# Tuning a nanobody against a polymerase beta-like domain

The target is a DNA polymerase beta-like N-terminal domain-containing protein from a Dehalococcoidia bacterium, and the sequence used may be just one domain of it.

Target sequence: MVSNKEIAELFDSMASLLEIKGDSIFKIRAYRRAARIIEQLPTPLEQAIKDGVNLMSIPGIGKAISNKIEEMVSTGKVATYERLKGELSPRNL

Starting nanobody: QVQLVETGGGLVQTGGSLRLSCKASGRTSSLSAVGWFRQAPGKERDFVAKIGLRFGIETYADSVKGRFTISRDNASNMVYLLMNNLKPEDTAVYYCAAAAGRSSSLRRPSEVDYWGQGTQVTVSS

Predicted complex (target, then binder):
């Protein structure tokens, strides 16, 4: 079961990788904000998804972020995160 | 029930690189995160980096982002810290650290369940 803390850490880590790349400040800030919102949620996101809750109803959670949350909960991996790690790893051989 | 052994410390010049290794042994299946802390003379142990063992999420202190890379080899229970572009302020004893249970919050010394004995890293000017 994926915890809200683990999901928040995912978004903080993606934001940090984007900072290293010098990517859009708007995207970086959106991921940081999402991490804080998720940490403060009273209900596990995995349970909310199971219950059919529309994650976009949560202020600060847009479509792109909602899709990544659903991907993490369903598969345990987020393609964007894995790609960013691969692009910035010193051992990209 | 878990033992952590660090290797790879040493003396290096500013701008150089080192790779630290941490081998975990014992009942390692209970671990949720492995990472690194460091302690400079006269200072407290500070967080450096961690990797969550369930999902592979890497977390870094601001002071090392972009310079240090944490990784793991699941088959060998090895966790590595590749340190590039080293600076004199990186001089410290580096400790491998691990947390057990469902928490992956290996960010403060109080959250650490297992410590290694430490390996000295010295970065000369």
């Amino acid at each position: 079961m994926v915890s809200n803390k683990e999901i928040a850490e995912l978004f903080d880590s993606m934001a940090s990788l984007l900072e290293i790349k010098g990517d859009s400040i708007f995207k970086i800030r959106a991921y940081r904000r999402a991490a804080r919102i998720i940490e403060q949620l009273p209900t596990p996101l995995e349970q909310a998804i199971k219950d059919g809750v529309n994650l976009m109803s949560i202020p600060g959670i847009g479509k792109a972020i909602s899709n990544k949350i659903e991907e993490m909960v369903s598969t345990g991996k987020v393609a964007t995160y894995e790609r960013l790690k691969g692009e910035l790893s010193p051992r990209n051989l | 029930q878990v033992q952590l052994v660090e290797t790879g410390g040493g003396l290096v010049q500013t701008g150089g690189s080192l790779r630290l290794s941490c081998k975990a042994s014992g009942r390692t299946s209970s671990l949720s995160a492995v990472g690194w802390f460091r302690q400079a003379p006269g200072k407290e142990r500070d967080f450096v980096a961690k990797i969550g063992l369930r999902f592979g999420i890497e977390t870094y202190a601001d002071s090392v982002k972009g310079r240090f890379t944490i990784s793991r080899d699941n088959a060998s229970n090895m966790v590595y810290l590749l340190m590039n572009n080293l600076k004199p302020e990186d001089t410290a004893v580096y400790y491998c650290a691990a947390a057990a249970g469902r928490s992956s919050s290996l960010r403060r010394p109080s959250e650490v369940d297992y410590w290694g004995q430490g390996t000295q890293v010295t970065v000369s000017s």

Numbering runs sequentially along each chain, not by an antibody scheme. All structures and binding effects here come from computation, not laboratory measurement.

The target's site is mostly helical. One face presents K5, E6, E9, L10, S13 and S16, with M72, Y81, K85 and the loop residues M1, V2, G76 and P90 completing much of the surface. The starting nanobody meets it through CDR2 (positions 50 and 54 to 58), CDR3 (around position 104) and some framework. Every mutation is in the nanobody, and each trial is compared with the running best, initially the starting design.

## Trial 1: F55N and S104N

F55 rests against target V2, E6, M72 and G76, while S104 hydrogen-bonds to target E9. The mutations are predicted to impair binding severely, so the starting design stays. No reliable bound arrangement emerges. Asparagine probably cannot replace a ring on this partly nonpolar patch, though S104N may contribute.

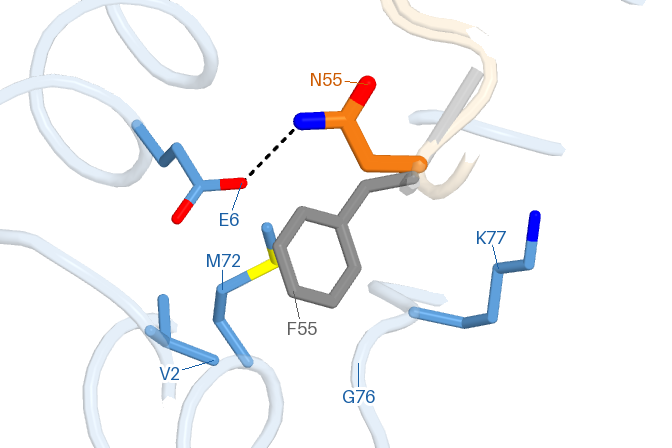
F55N near target V2, E6, M72 and G76, with the old side chain gray, the new one orange and target residues blue. Throughout, dashed lines are the polar contacts of just the one model drawn; a bond that most other predictions lack is treated as absent in the text.

## Trial 2: F55Y and S104M

The same ring and hydrogen-bonding serine change again. Binding is predicted to suffer, and neither mutation is kept. Y55 retains the packing and adds a hydrogen bond to the target's V2 backbone. M104 lies against target K5 and E6, and the nanobody's R54 loses its salt bridge to E6. Greasy methionine may be a poor match for these charged neighbors.

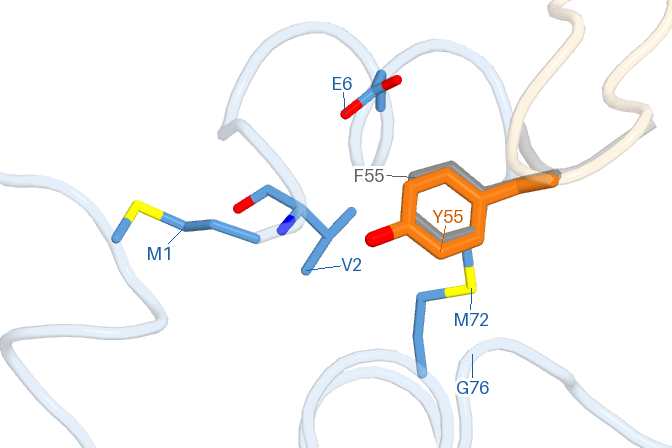
F55Y beside target V2, E6, M72 and G76.

## Trial 3: F55Y, S105D and R107K

F55 covers the patch around target V2, S105 grazes target K5, and R107 has no stable partner. This combination is predicted to improve binding and becomes the running best.

Y55 again bonds to the V2 backbone, and D105 forms a salt bridge with K5, despite sitting near the like-charged target E9. K107 stays unengaged, and R54 again loses its bridge. The new polar contacts plausibly explain the gain. Since both changes around Y55 and R54 also occurred in trial 2, the CDR3 mutations seem to separate the outcomes.

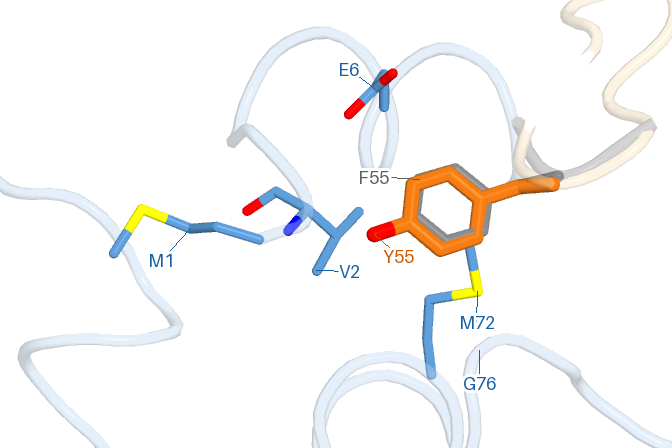
F55Y with target M1, V2, E6, M72 and G76.

## Trial 4: E58L and S104T

E58 hydrogen-bonds through its backbone to target S13 and Y81, and S104 now only brushes target E6 and E9. Predicted binding improves, so both mutations are carried forward. L58 keeps the backbone bonds and leans on target K85, while T104 remains marginal. Leucine may suit the hydrocarbon stem of that lysine, although neither mutation is tested alone.

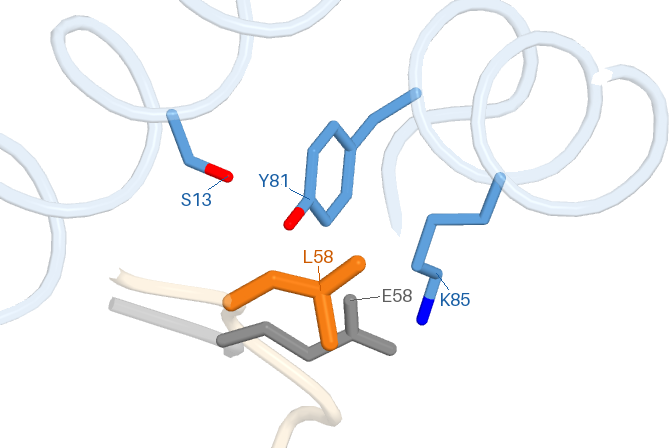
E58L among target S13, Y81 and K85.

## Trial 5: R54T and L58F

R54 lightly touches target M1 and E6, and L58 sits against target K85. The pair is predicted to impair binding sharply and is dropped. T54 makes no lasting contact, while F58 keeps leucine's partners. Elsewhere, T104 and K107 pick up target E6 and E9, and framework K65 stops packing against target S16. These shifts suggest that the nanobody sits differently.

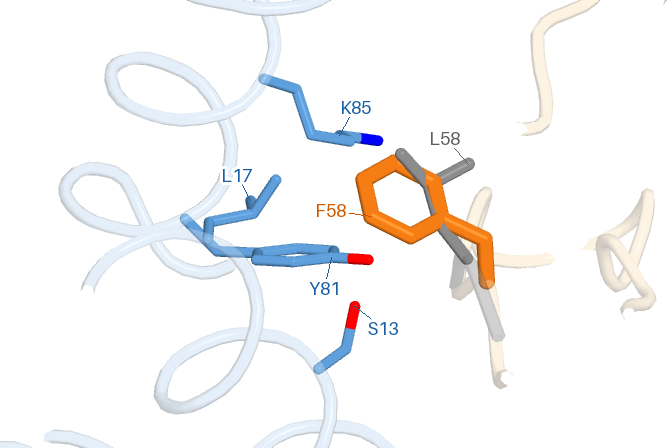
L58F near target S13, L17, Y81 and K85.

## Trial 6: Y55S, G56H and D105N

Y55 covers the target's V2 patch, G56 makes a backbone hydrogen bond to target K85, and D105 pairs with target K5. Predicted binding falls steeply, and the running best stands. S55 merely grazes target E6, H56 keeps the backbone bond, and N105 reduces the salt bridge to a hydrogen bond. The missing ring is the likeliest cause.

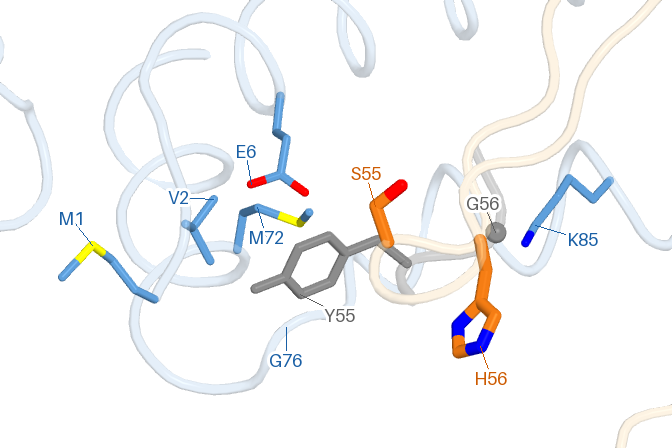
Y55S and G56H with target V2, E6, M72, G76 and K85.

## Trial 7: G56D and D105K

G56 holds target K85 through its backbone, and D105 bridges to target K5 near E9. Binding is predicted to stay about the same, so neither mutation is adopted. D56 preserves the backbone bond, and K105 simply lies against K5. Meanwhile, K65 gains a salt bridge to target E19 and T104 a hydrogen bond to E9. The bridge to K5 therefore looks replaceable, perhaps because other contacts compensate.

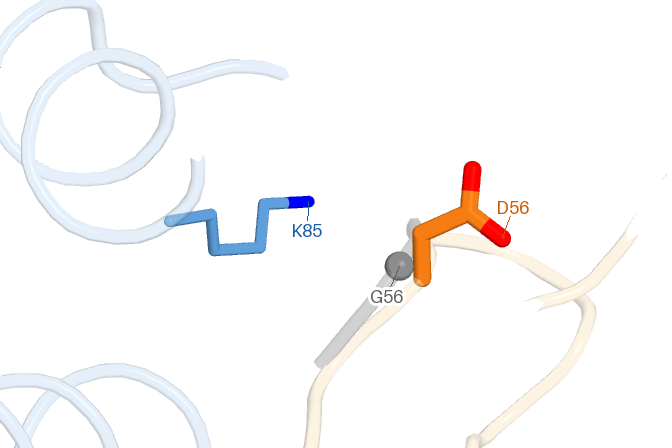
G56D beside target K85.

## Trial 8: R54I, Y55F and L58F

R54 skims target M1 and E6, Y55 covers the V2 patch, and L58 meets target K85. Together, the mutations are predicted to impair binding greatly, and none is kept. I54 finds no steady partner, while both phenylalanines retain the earlier contacts. K65 again stops packing on target S16, and new salt bridges form from K65 to target D12 and K107 to target E9. As in trial 5, replacing R54 and enlarging position 58 may reseat the nanobody.

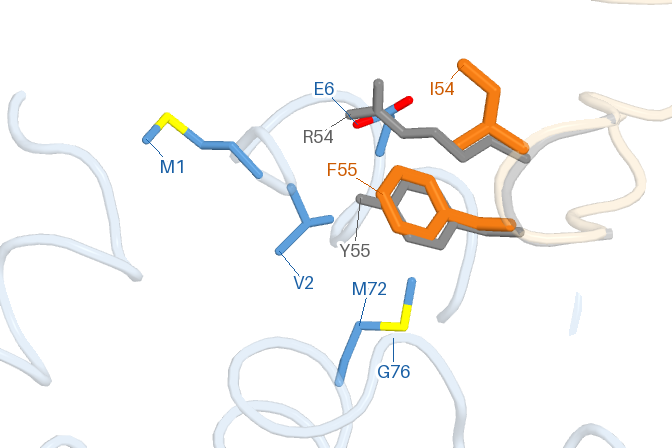
Y55F and R54I near target M1, V2, E6, M72 and G76.

## Trial 9: G56S and A99K

G56 bonds to target K85 through its backbone, whereas A99 in CDR3 has no regular target contact. The prediction is improved binding, making this the running best. S56 keeps the bond and K99 stays unengaged, so their contacts do not explain the gain. An effect on loop shape is possible.

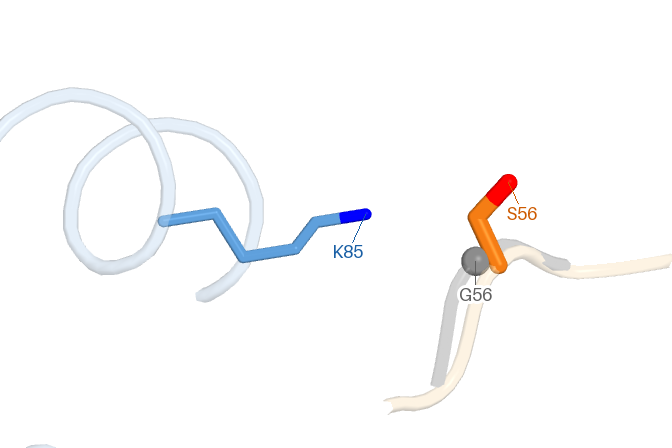
G56S next to target K85.

## Trial 10: Y55F and L58Y

Y55 both covers its patch and bonds to the target's V2 backbone, while L58 rests on target K85. A large loss of binding is predicted, and the pair is discarded. F55 still packs but lacks the hydroxyl for the bond, and Y58 keeps leucine's partners. The lost bond, the extra bulk at 58, or both may be responsible.

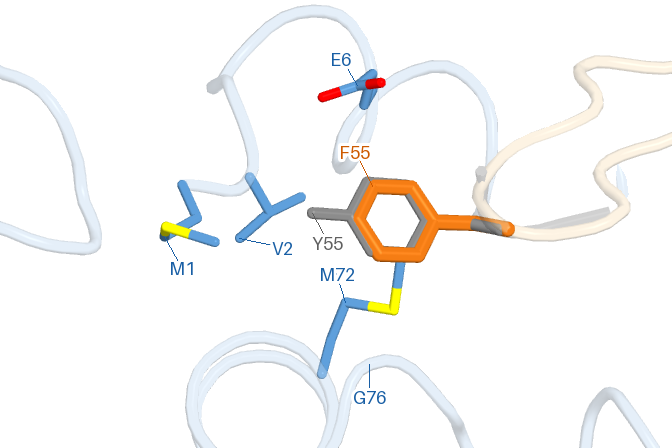
Y55F against target V2, E6, M72 and G76.

## Trial 11: Y55F, L58V and T104A

Y55 bonds to target V2, L58 meets target K85, and T104 brushes target E6 and E9. These mutations are predicted to impair binding and are set aside. F55 loses the hydrogen bond, V58 additionally touches target L17, and A104 loses contact. The drop is smaller than in trial 10, hinting that position 58 accepts a compact side chain more readily than a ring.

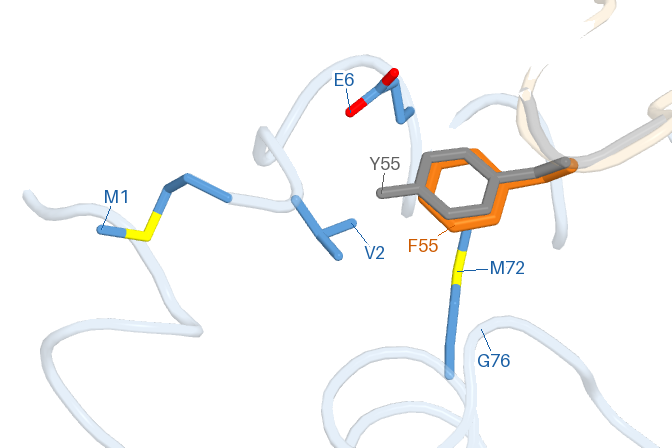
Y55F alongside target M1, V2, E6, M72 and G76.

## Trial 12: S56D and I57Y

S56 bonds to target K85, and I57 nestles against target E6, E9 and L10. Predicted binding deteriorates badly, leaving the running best unchanged. The complex cannot be placed with confidence. Aspartate at 56 was tolerated in trial 7, so suspicion falls on tyrosine, which may overfill isoleucine's space.

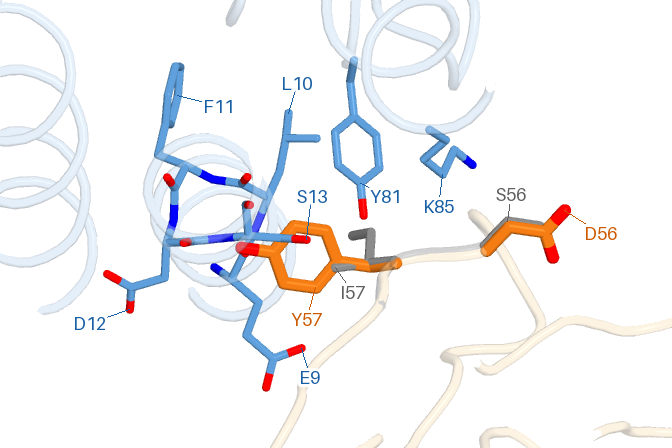
I57Y and S56D laid onto the earlier design's pose, near target E9, L10, S13, Y81 and K85.

## Trial 13: Y55I, L58Y and T104M

Y55 spans the target's V2 patch, L58 contacts target K85, and T104 lies at the edge of target E6 and E9. The set is predicted to impair binding heavily and is rejected. No dependable pose results. Isoleucine may lack the reach of a ring, but Y58 and M104 each appeared in an earlier setback too.

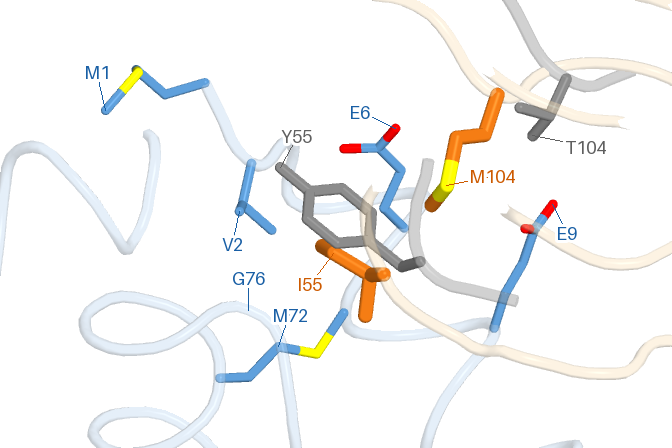
Y55I and T104M with target V2, E6, E9, M72 and G76.

## Trial 14: K50S and L58Q

K50 forms a salt bridge with target E9, and L58 lies against target K85. Modelled binding is far weaker, so both original residues stay. The binding geometry becomes uncertain. Serine cannot balance the charge of E9, a plausible cause, though polar glutamine at 58 may share the blame.

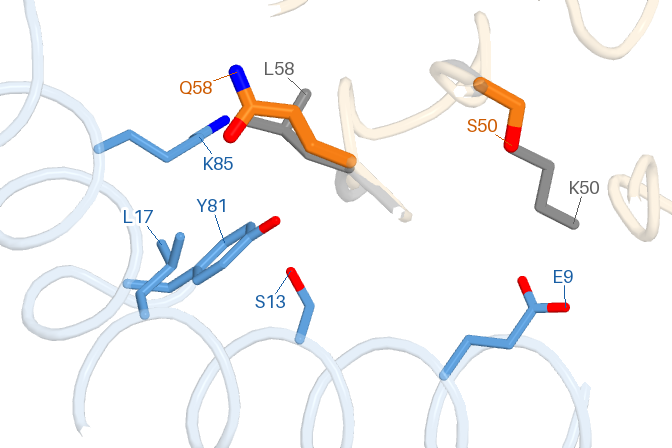
L58Q and K50S laid onto the earlier design's pose, near target E9, S13, Y81 and K85.

## Trial 15: R54P and D105E

R54 just reaches target M1, and D105 pairs with target K5. The mutations are predicted to impair binding markedly and are not retained. E105 keeps the salt bridge and avoids the close approach to target E9, while P54 has no steady contact. The contacts explain little, but proline may distort CDR2.

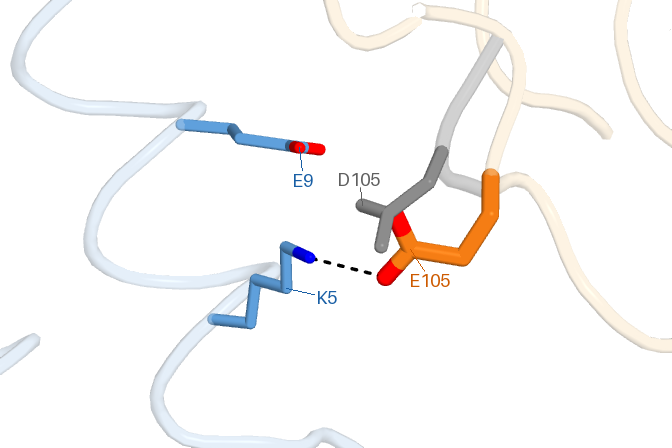
D105E with target K5 and E9.

## Trial 16: R54Y and S56R

R54 grazes target M1, and the S56 backbone holds target K85. Binding is expected to weaken drastically, and the running best remains. No convincing complex forms. Arginine at 56 could repel K85, and every replacement of R54 so far has accompanied a large loss.

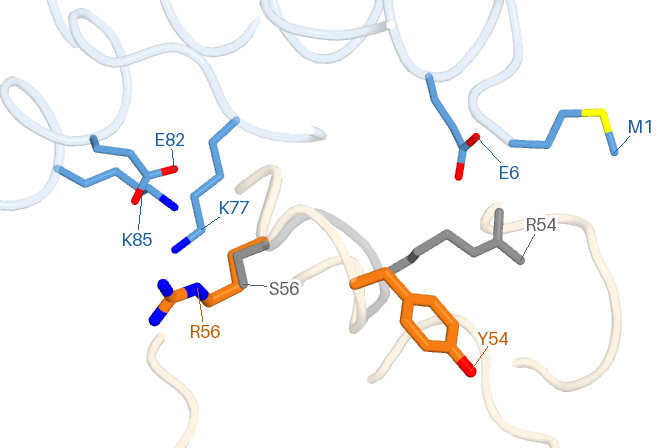
R54Y and S56R laid onto the earlier design's pose, near target M1, E6, K77, E82 and K85.

## Trial 17: Y55V and S56Q

Y55 packs over the target's V2 patch, next to the bond from S56 to target K85. This pair is predicted to impair binding strongly and is dropped. Q56 keeps the backbone bond, but V55 only skims target E6 and G76. Valine, though nonpolar, seems too short to reach V2 and M72.

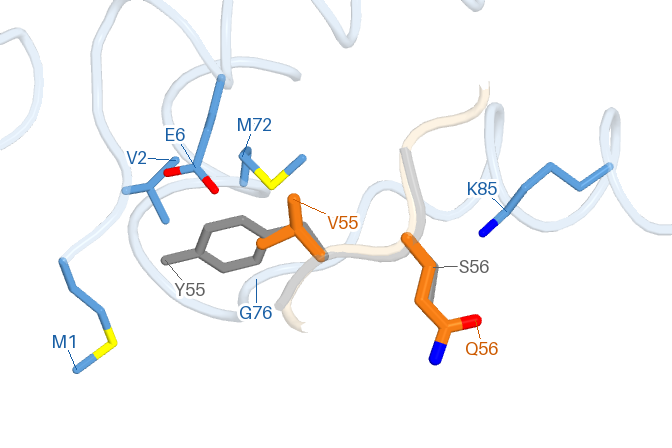
Y55V and S56Q with target V2, E6, M72, G76 and K85.

## Trial 18: Y55F, S56G and L58E

Y55 bonds to target V2, while S56 and L58 both meet target K85. Restoring the starting residues is predicted to impair binding substantially, so the running best holds. The bond to V2 disappears, while the other contacts at these positions persist. E58 forms no salt bridge with K85. This supports the CDR2 mutations as a group without singling one out.

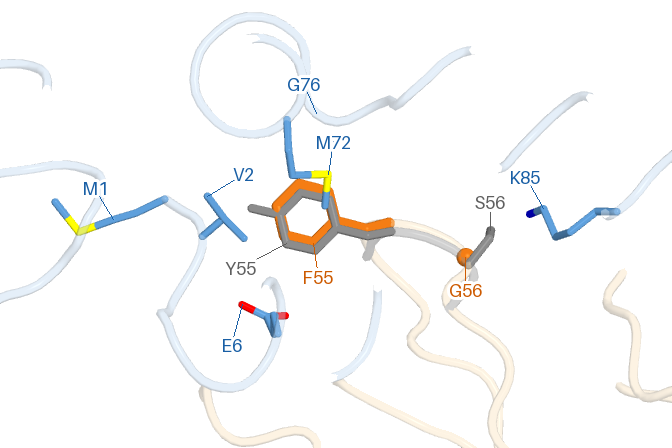
Y55F and S56G near target V2, E6, M72, G76 and K85.

## Trial 19: Y55K, S56N and I57L

Y55 covers the target's V2 patch, S56 bonds to target K85, and I57 fits against target E6, E9 and L10. Predicted binding plunges, and none of the mutations is kept. The pose is unresolved. Charged, flexible lysine is probably a poor substitute for the ring, which makes the other mutations hard to judge.

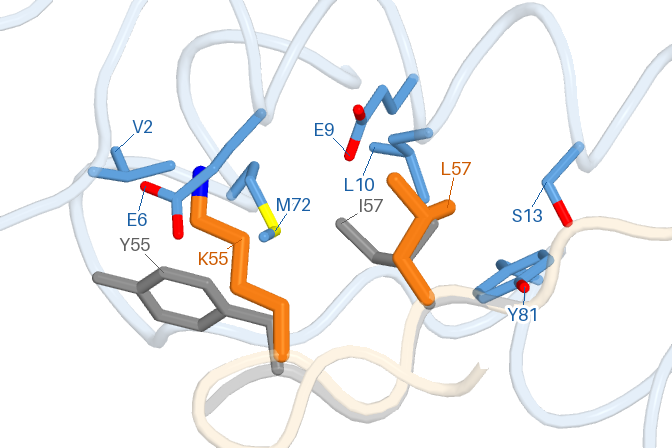
Y55K and I57L laid onto the earlier design's pose, near target V2, E6, E9, L10 and M72.

## What this target wants

The overall best comes from trial 9 and carries F55Y, G56S, E58L, A99K, S104T, S105D and R107K. It is predicted to bind far better than the start, with a confidently modelled interface.

Final nanobody: QVQLVETGGGLVQTGGSLRLSCKASGRTSSLSAVGWFRQAPGKERDFVAKIGLRYSILTYADSVKGRFTISRDNASNMVYLLMNNLKPEDTAVYYCAAKAGRSTDLKRPSEVDYWGQGTQVTVSS

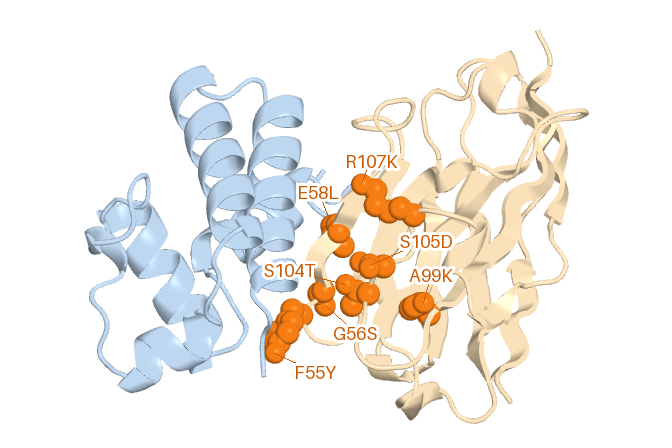
The final complex, with the target pale blue, the nanobody pale orange and the side chains that differ from the start as orange spheres.

The predictions favor an interface centered on CDR2. Position 55 calls for an aromatic ring over target V2, E6, M72 and G76, preferably tyrosine, which can bond to the V2 backbone. Positions 56 and 58 hydrogen-bond through their backbones, to target K85 and to S13 and Y81 respectively, and fare best with serine and leucine. Between them, I57 fits against target E6, E9 and L10.

Around this core, the predictions favor keeping K50 opposite target E9. D105 pairs with target K5 but appears replaceable. In the framework, K65 meets target S16, E19 and I20, and L82 rests on target P90, though neither was varied.

The predictions disfavor nonaromatic residues at 55, rings at 57 or 58, methionine at 104, and replacing R54 despite its faint contact. Because mutations always came in groups, each of these preferences is an inference.